Researcher: The target is a DUF124 domain-containing protein from Reyranella sp.: MQYLGALRGEGTLVGSDGQSFGHVDYDIDGFVSHTKEVVGSGELQMPPEALDLAFGRTDLVLQTEGGLSLALRFSGKRLANGSGAAHVDITAGLPPRQKWRRR

The starting nanobody, numbered sequentially along its chain: QVQLVESGGGLVQPGGSLRLSCVASGFPIHHWRTNWFRQAPGKEREFVAGVAQGFDRTYYADSVKGRFTVSRDDAKNTVYLQMNSLKPEDTGVYYCKRSLLPDNVYLWGQGTQVTVSS

The predicted pose of the binder on its target:
């Protein structure tokens, strides 16, 4: 894969039912796959209680302060209670390859 | 308080092997994504390989795929980069990086030098 850089910032995690899981810090690495698609994976940081409610849902969108809407799914294990960190894969909404900054 | 320290670099002939270590202090390494980057003189840092939080996902740059393997030993709080079939173009300083810090700053190690020459 070709590394494109990272998207980092703040946003709100929401479900398709309109439920807000509140504020999220995110850090997503972007890549170009062998099929020339932009793919991404990274981490969210959010209140642990909100993460407990959101974890495992397949209908989640991260609405970034920069105006992106990133469809995502959790792809790691739920860490112990008290952790607000989780790993995610981005399934839609990533910028095209020309818009990334390398880091 | 929190720190990443790389080691295991050195001088090796083309076709040789090295194993780099990235030891974490002050946090459990498996709670975070860890990426390896390298930088040759006069060039930008480039992504080499990474391991996601948990164990399940590893990522490789095309230039190292099939030659390099990233792994993790949680008991030693360490991420490894096994580098096989080394080429002169693999020469550079190798850094490990942890994603997302509590104070919104990436954590980088100090780097370890790898030199591949005949």
């Amino acid at each position: 894969m070709q590394y494109l850089g990272a998207l980092r910032g703040e946003g709100t995690l929401v479900g398709s039912d309109g439920q807000s899981f509140g504020h999220v810090d995110y850090d997503i690495d972007g890549f170009v796959s062998h099929t020339k698609e932009v793919v991404g994976s990274g981490e969210l940081q959010m209140p642990p209680e909100a993460l407990d409610l959101a974890f495992g849902r397949t209908d989640l969108v991260l609405q970034t302060e920069g105006g992106l809407s990133l469809a995502l799914r959790f792809s790691g294990k739920r860490l112990a209670n008290g952790s607000g960190a989780a790993h995610v894969d981005i399934t839609a909404g990533l910028p095209p390859r020309q818009k990334w900054r390398r880091r | 308080q929190v720190q990443l320290v790389e080691s295991g670099g050195g001088l090796v002939q083309p076709g040789g092997s090295l194993r780099l270590s990235c030891v974490a202090s002050g946090f459990p390494i498996h709670h975070w994504r860890t990426n390896w980057f390298r930088q040759a003189p006069g060039k930008e840092r480039e992504f080499v390989a990474g391991v996601a939080q948990g164990f399940d996902r590893t990522y490789y740059a095309d230039s190292v795929k099939g030659r390099f393997t990233v792994s993790r030993d949680d008991a030693k709080n360490t991420v490894y980069l096994q580098m096989n079939s080394l080429k002169p173009e693999d020469t550079g300083v190798y850094y490990c990086k942890r994603s997302l810090l509590p104070d919104n700053v990436y954590l980088w190690g100090q780097g370890t030098q790898v030199t591949v020459s005949s």

Modeller: All structures and binding outcomes here are computational predictions, plausible guesses that are computed rather than measured.

Researcher: Is L100D+Y106D likely to make the binder stickier?

Modeller: No, likely less sticky. In the binder's CDR3, L100 rests against the target's D27, while Y106 hydrogen-bonds to D27 and touches R8. The variant has no reliable pose. Two new acids near D27 may be too much negative charge.

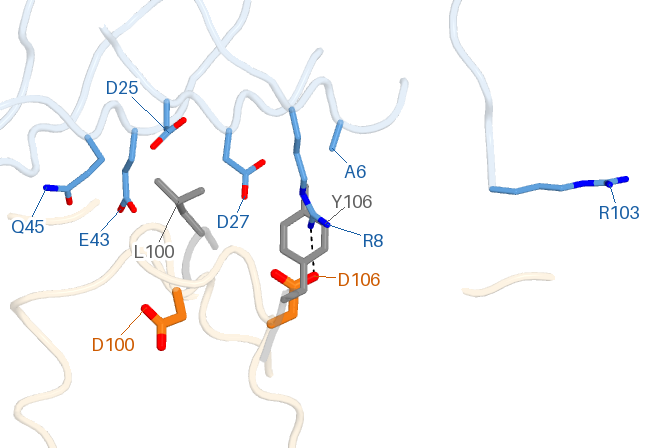
L100D+Y106D near the target's R8 and D27, with old side chains gray, new ones orange and target residues blue. The close-ups each come from a single predicted structure, whose polar contacts are dashed; some don't hold up in repeat predictions, and the text doesn't count them.

Researcher: Is the Y59L+K97Q variant worse at binding than the starting design?

Modeller: Yes, predicted to be far worse, with no dependable placement. Leucine cannot make the hydrogen bond from CDR2's Y59 to the target's S41, and glutamine removes a CDR3 positive charge that grazes the target's Y3 and D29. Either could matter.

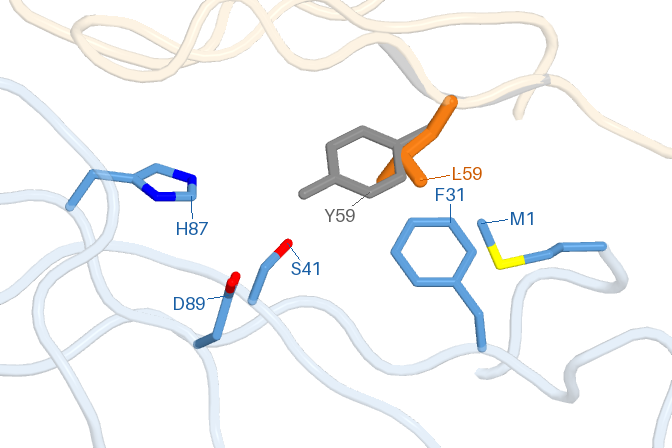
Y59L beside the target's M1, F31 and S41.

Researcher: Does L101I show enhanced affinity over the starting design?

Modeller: No, predicted affinity is comparable. Neither side chain touches the target consistently at this CDR3 position, and their chemistry is similar. The starting design remains the current lead.

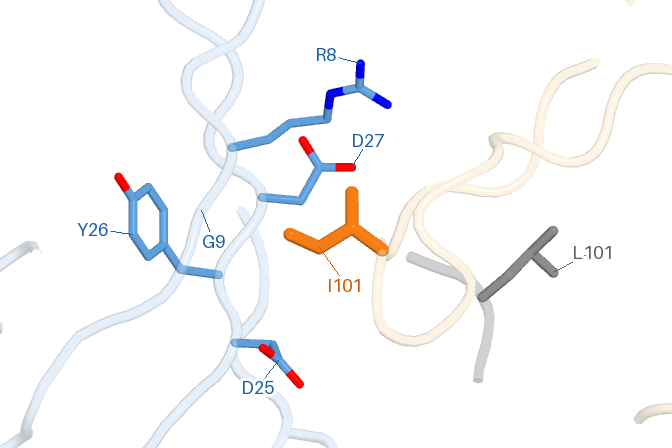
L101I near the target's D25, Y26 and D27.

Researcher: Is L100M+V105L likely to make the binder stickier?

Modeller: Yes, likely stickier, and it becomes the current lead. Position 100 trades packing against the target's D27 for a backbone hydrogen bond to it, while 105 still only brushes R8. The binder's Q53 and R57 gain hydrogen bonds to the target's A86 backbone and S75, though its H31 leaves L79. A small resettling may explain the gain, but neither edit can take sole credit.

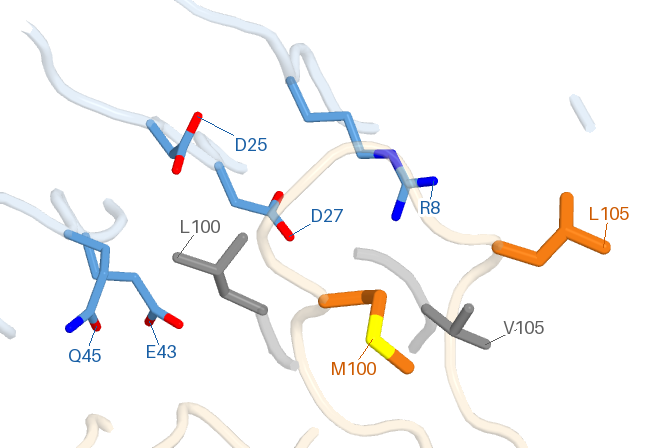
L100M+V105L near the target's R8 and D27.

Researcher: Is F55G+Y106D worse at binding than the current lead?

Modeller: Yes, far worse in the prediction, and its position is uncertain. Two aromatic rings go at once: F55 in CDR2 lies against the target's G76 and H87, and Y106 against its R8, D27 and R103. Their effects cannot be separated.

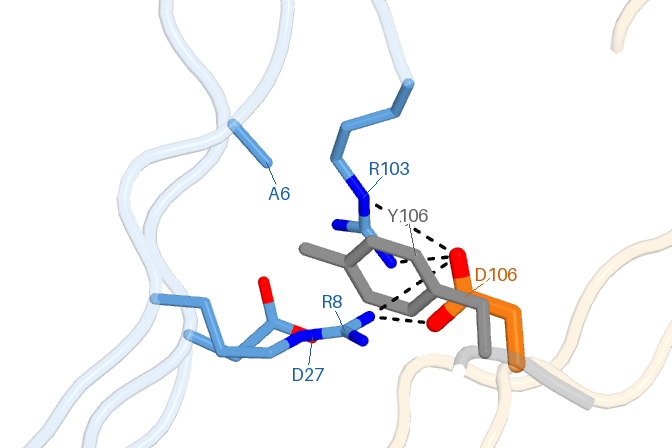
Y106D among the target's R8, D27 and R103.

Researcher: Does Q53L+F55M show enhanced affinity?

Modeller: No, predicted affinity is greatly diminished, and no convincing pose emerges. In CDR2, Q53 touches the target's E43 and H87 and hydrogen-bonds to its A86 backbone. Leucine lacks that polar amide, and methionine replaces the ring against G76 and H87 with a flexible chain.

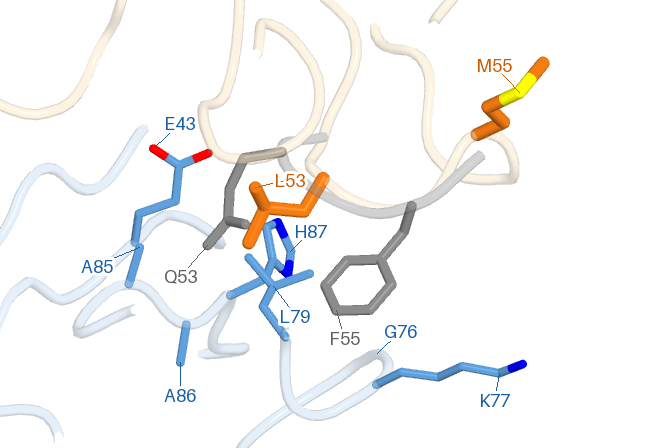
Q53L+F55M near the target's G76, A86 and H87.

Researcher: Is D103E+Y106W likely to make the binder stickier?

Modeller: No, likely far less sticky, without a trustworthy pose. The binder's D103 hardly reaches the target's R8, and glutamate lengthens it. Tryptophan replaces the tyrosine hydrogen-bonded to the target's D27 with a bulkier ring. Crowding is possible, but the contacts don't settle it.

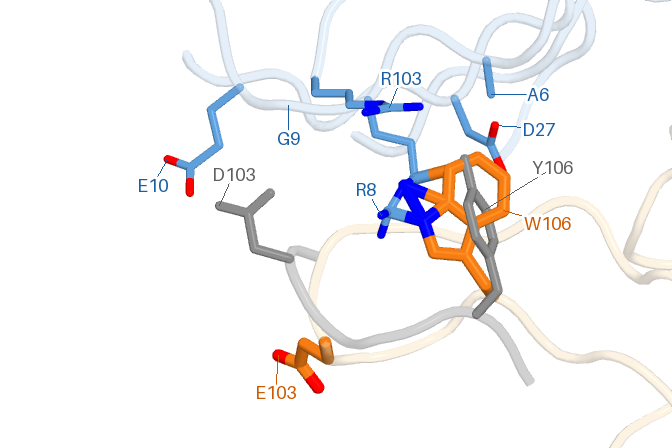
D103E+Y106W near the target's R8 and D27.

Researcher: Is P102R worse at binding than the current lead?

Modeller: Yes, predicted to be much worse, with no settled pose. The binder's P102 has no lasting target contact, so contacts don't explain this. Proline restricts the backbone and may hold CDR3 in a useful shape.

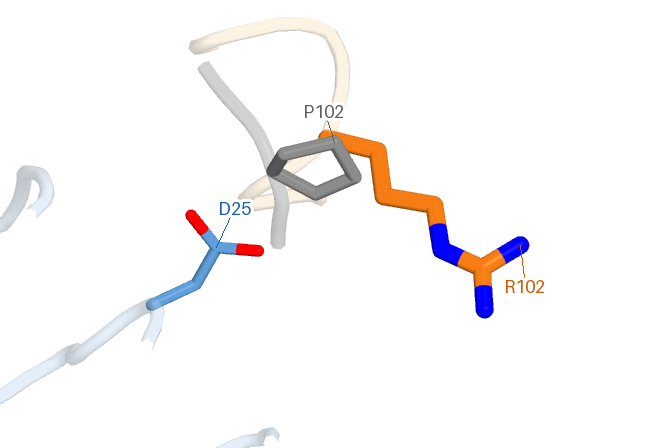
P102R near the target's D25.

Researcher: Does R57T+Y59L show enhanced affinity?

Modeller: No, predicted affinity is diminished, and the pose shifts. In CDR2, R57 forms a salt bridge with the target's D89 and hydrogen-bonds to S75, whereas threonine makes no stable contact. L59 settles against the target's M1 and F31 but loses tyrosine's hydrogen bonds to S41 and H87. That packing apparently cannot replace the polar links.

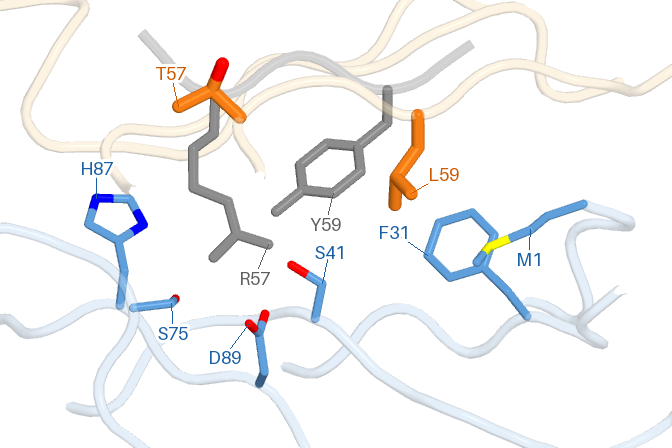
R57T+Y59L near the target's M1, F31, S41 and D89.

Researcher: Is L101D+N104D likely to make the binder stickier?

Modeller: No, likely much less sticky, and the model cannot place it reliably. In the current lead, L101 has no consistent contact and N104 only skims the target's R8. Adding acids to CDR3 near the target's D25, D27 and E43 plausibly causes repulsion.

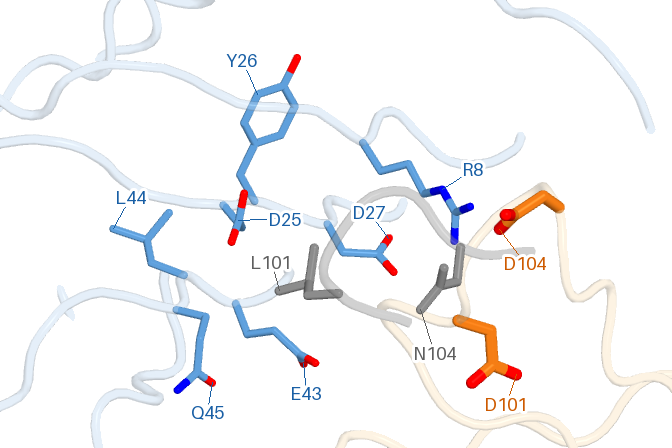
L101D+N104D near the target's R8, D25, D27 and E43.

Researcher: Is S99P worse at binding than the current lead?

Modeller: No, it's predicted to be better, and is carried forward. Proline keeps serine's packing against the target's D27 but gives up a hydrogen bond to E43. In CDR1, H31, W32 and R33 gain packing on the target's L79, E43 and D27, respectively, while CDR2 loses its links to A86, G76 and S75. Stiffening CDR3 may help seat the neighbouring loop.

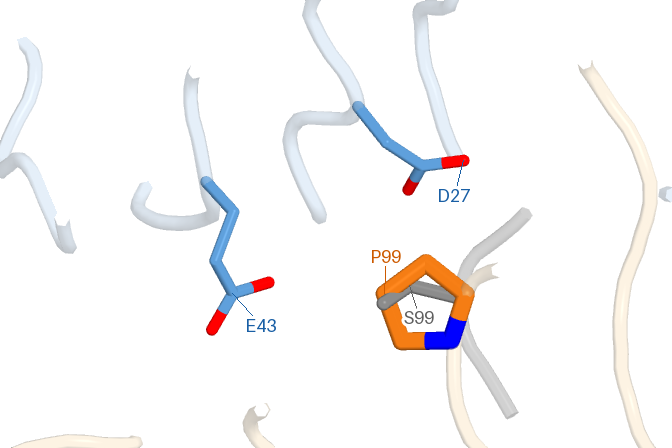
S99P beside the target's D27 and E43.

Researcher: Does A52T+G54D show enhanced affinity?

Modeller: No, the model expects it to be diminished. Threonine touches the target's H87 just as alanine does, and aspartate only grazes G76, where glycine has no regular contact. The contacts offer little explanation, though larger side chains might strain CDR2.

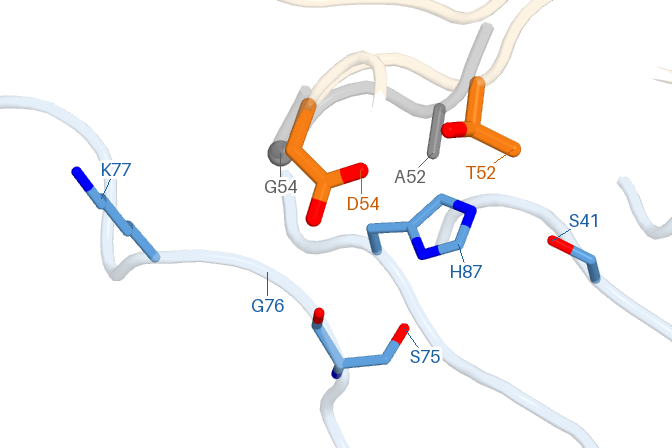
A52T+G54D near the target's G76 and H87.

Researcher: Is G54D+P102R likely to make the binder stickier?

Modeller: No, likely far less sticky, with no credible pose. The binder's G54 has no contact to lose, but P102 now rests on the target's D25. Arginine might seem suited to that acid, yet it also fares badly as a single edit, which suggests that proline's shape matters more.

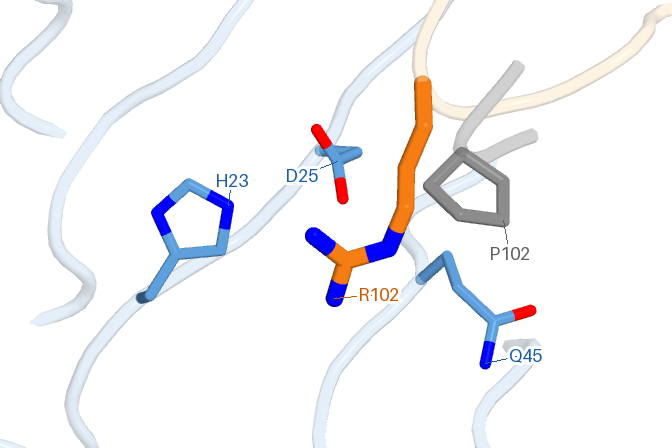
P102R near the target's H23, D25 and Q45.

Researcher: Is Q53S worse at binding than the current lead?

Modeller: Yes, far worse by prediction, and the pose becomes doubtful. The binder's Q53 lies against the target's L79 and H87. Serine is also polar, but is probably too short to fill that space.

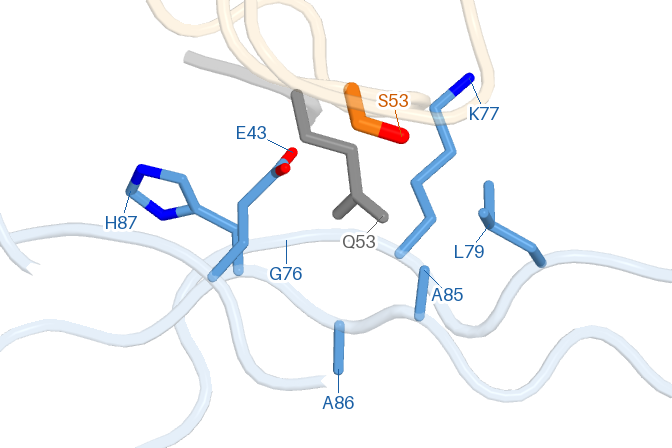
Q53S near the target's L79 and H87.

Researcher: Does W32E+Y59M show enhanced affinity?

Modeller: No, expected affinity drops sharply, with no clear placement. The binder's W32 covers the target's E43 and A85, so glutamate puts an acid beside an acid. Methionine removes Y59's ring from the target's M1 and F31, along with its hydrogen bond to S41. Both are plausible causes.

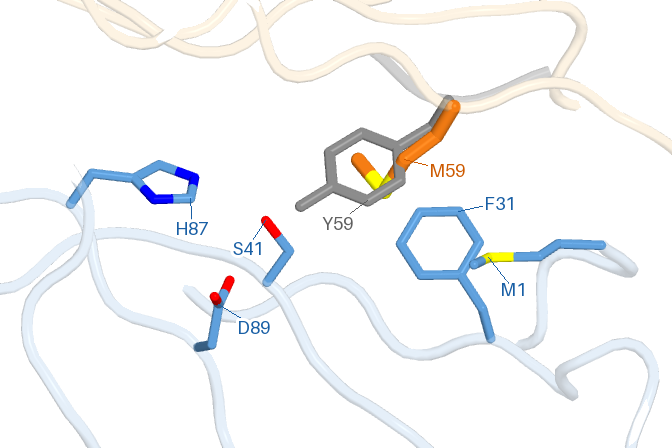
Y59M beside the target's M1, F31 and S41.

Researcher: Is R33K likely to make the binder stickier?

Modeller: No, likely much less sticky. This CDR1 arginine forms salt bridges with the target's D27, D29 and E43. Lysine keeps those to D27 and D29 but loses the one to E43 and the packing on D29 and G42. The binder's W32 also comes off E43. Charge alone seems insufficient: arginine's broad guanidinium group can span acids that lysine's compact tip cannot.

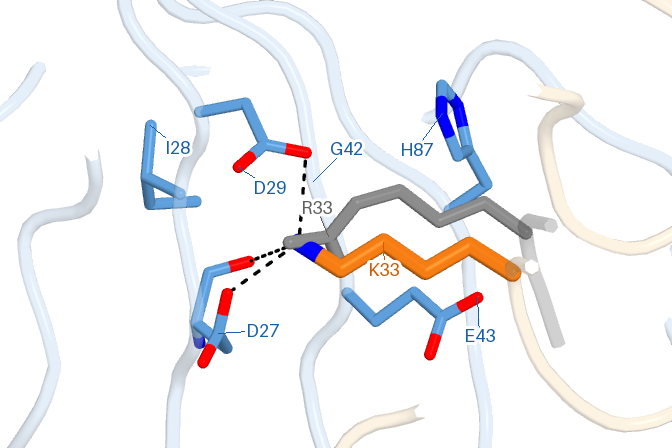
R33K among the target's D27, D29, G42 and E43.

Researcher: Is Q53L alone worse at binding than the current lead?

Modeller: Yes, predicted to be far worse. Leucine keeps the contacts with the target's L79 and H87 and adds E43 and A86, so more contact is no guarantee. Burying a charged E43 against a nonpolar group may be costly. Together with the serine result, this suggests the position needs both reach and polarity.

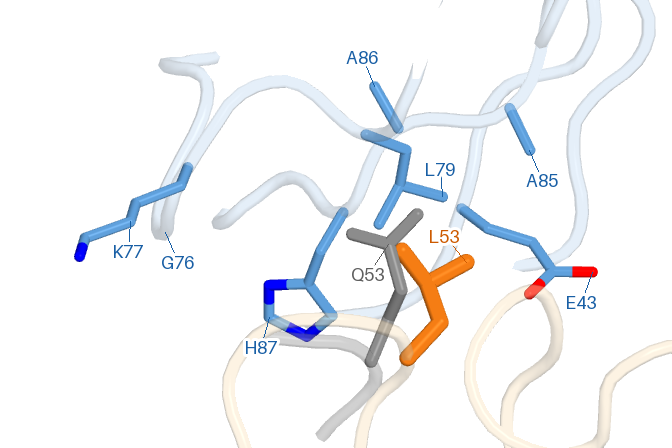
Q53L near the target's E43, L79, A86 and H87.

Researcher: Does W32I+N104H show enhanced affinity?

Modeller: No, computed affinity is greatly diminished, and no pose is dependable. Isoleucine offers less surface than tryptophan to the target's E43 and A85. Histidine replaces an asparagine that now hydrogen-bonds to the target's R8 through both backbone and side chain. Either change could be responsible.

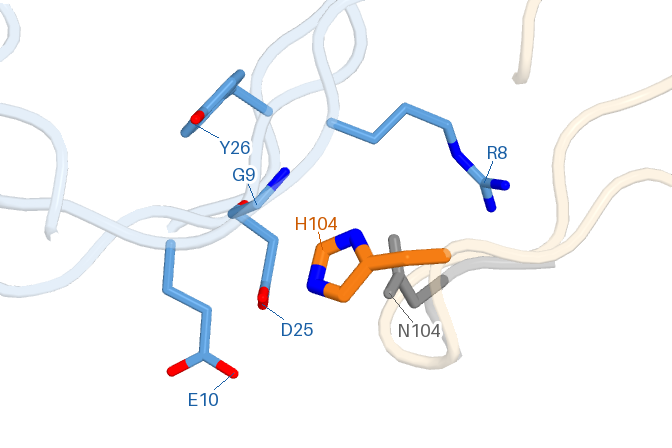
N104H near the target's R8, E10 and D25.

Researcher: Is N104R+Y106D likely to make the binder stickier?

Modeller: Yes, likely stickier, and both edits are kept. R104 retains the backbone hydrogen bond to the target's R8, lies along R8 and G9, and adds salt bridges to E10 and D25. D106 gives up tyrosine's packing and its hydrogen bond to D27 for a salt bridge with R8, although it sits close to the like-charged D27. Earlier designs with Y106D fare poorly, so it may depend on the accompanying positive charge, or simply be tolerated while R104 provides the gain.

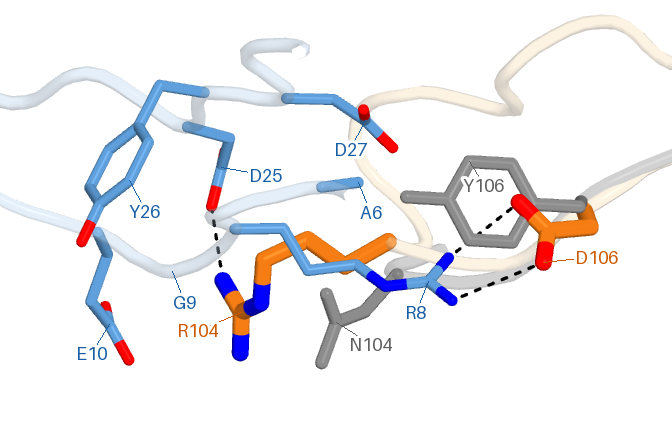
N104R+Y106D among the target's R8, E10, D25 and D27.

Researcher: Which design is best overall?

Modeller: The one carrying S99P+L100M+N104R+V105L+Y106D, all in CDR3. It is predicted to bind far better than the start, with a confidently modelled interface: QVQLVESGGGLVQPGGSLRLSCVASGFPIHHWRTNWFRQAPGKEREFVAGVAQGFDRTYYADSVKGRFTVSRDDAKNTVYLQMNSLKPEDTGVYYCKRPMLPDRLDLWGQGTQVTVSS

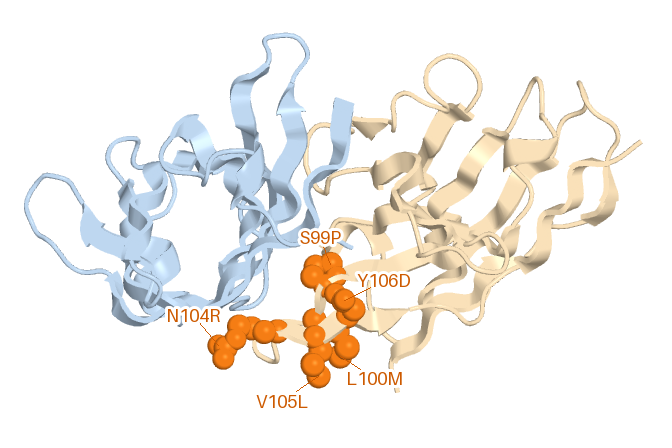
The final complex, with the target pale blue, the binder pale orange and side chains that differ from the start as orange spheres.

Researcher: What does this target want from a binder?

Modeller: The predictions favor arginines facing its acidic strands: binder R33 across D27, D29 and E43, R104 at E10 and D25, and R57 at D89. The target's R8 offers a backbone hydrogen bond to position 104 and a salt bridge to an acid at 106.

They also favor prolines at binder positions 99 and 102, with L101 lying across the target's strands around D25 and Q45, a long polar glutamine at 53 against H87, and tryptophan at 32 over E43 and A85. Binder Y59 supplies a ring for the target's M1 and F31 and a hydroxyl for S41, while framework F37 and F47 cover the target's Y3.

The clearest things to avoid, each predicted to weaken binding by itself, are lysine at 33, serine or leucine at 53, and arginine at 102. Paired edits also caution against stripping CDR2 of its aromatic and polar groups, or adding acids to CDR3 without a balancing positive charge.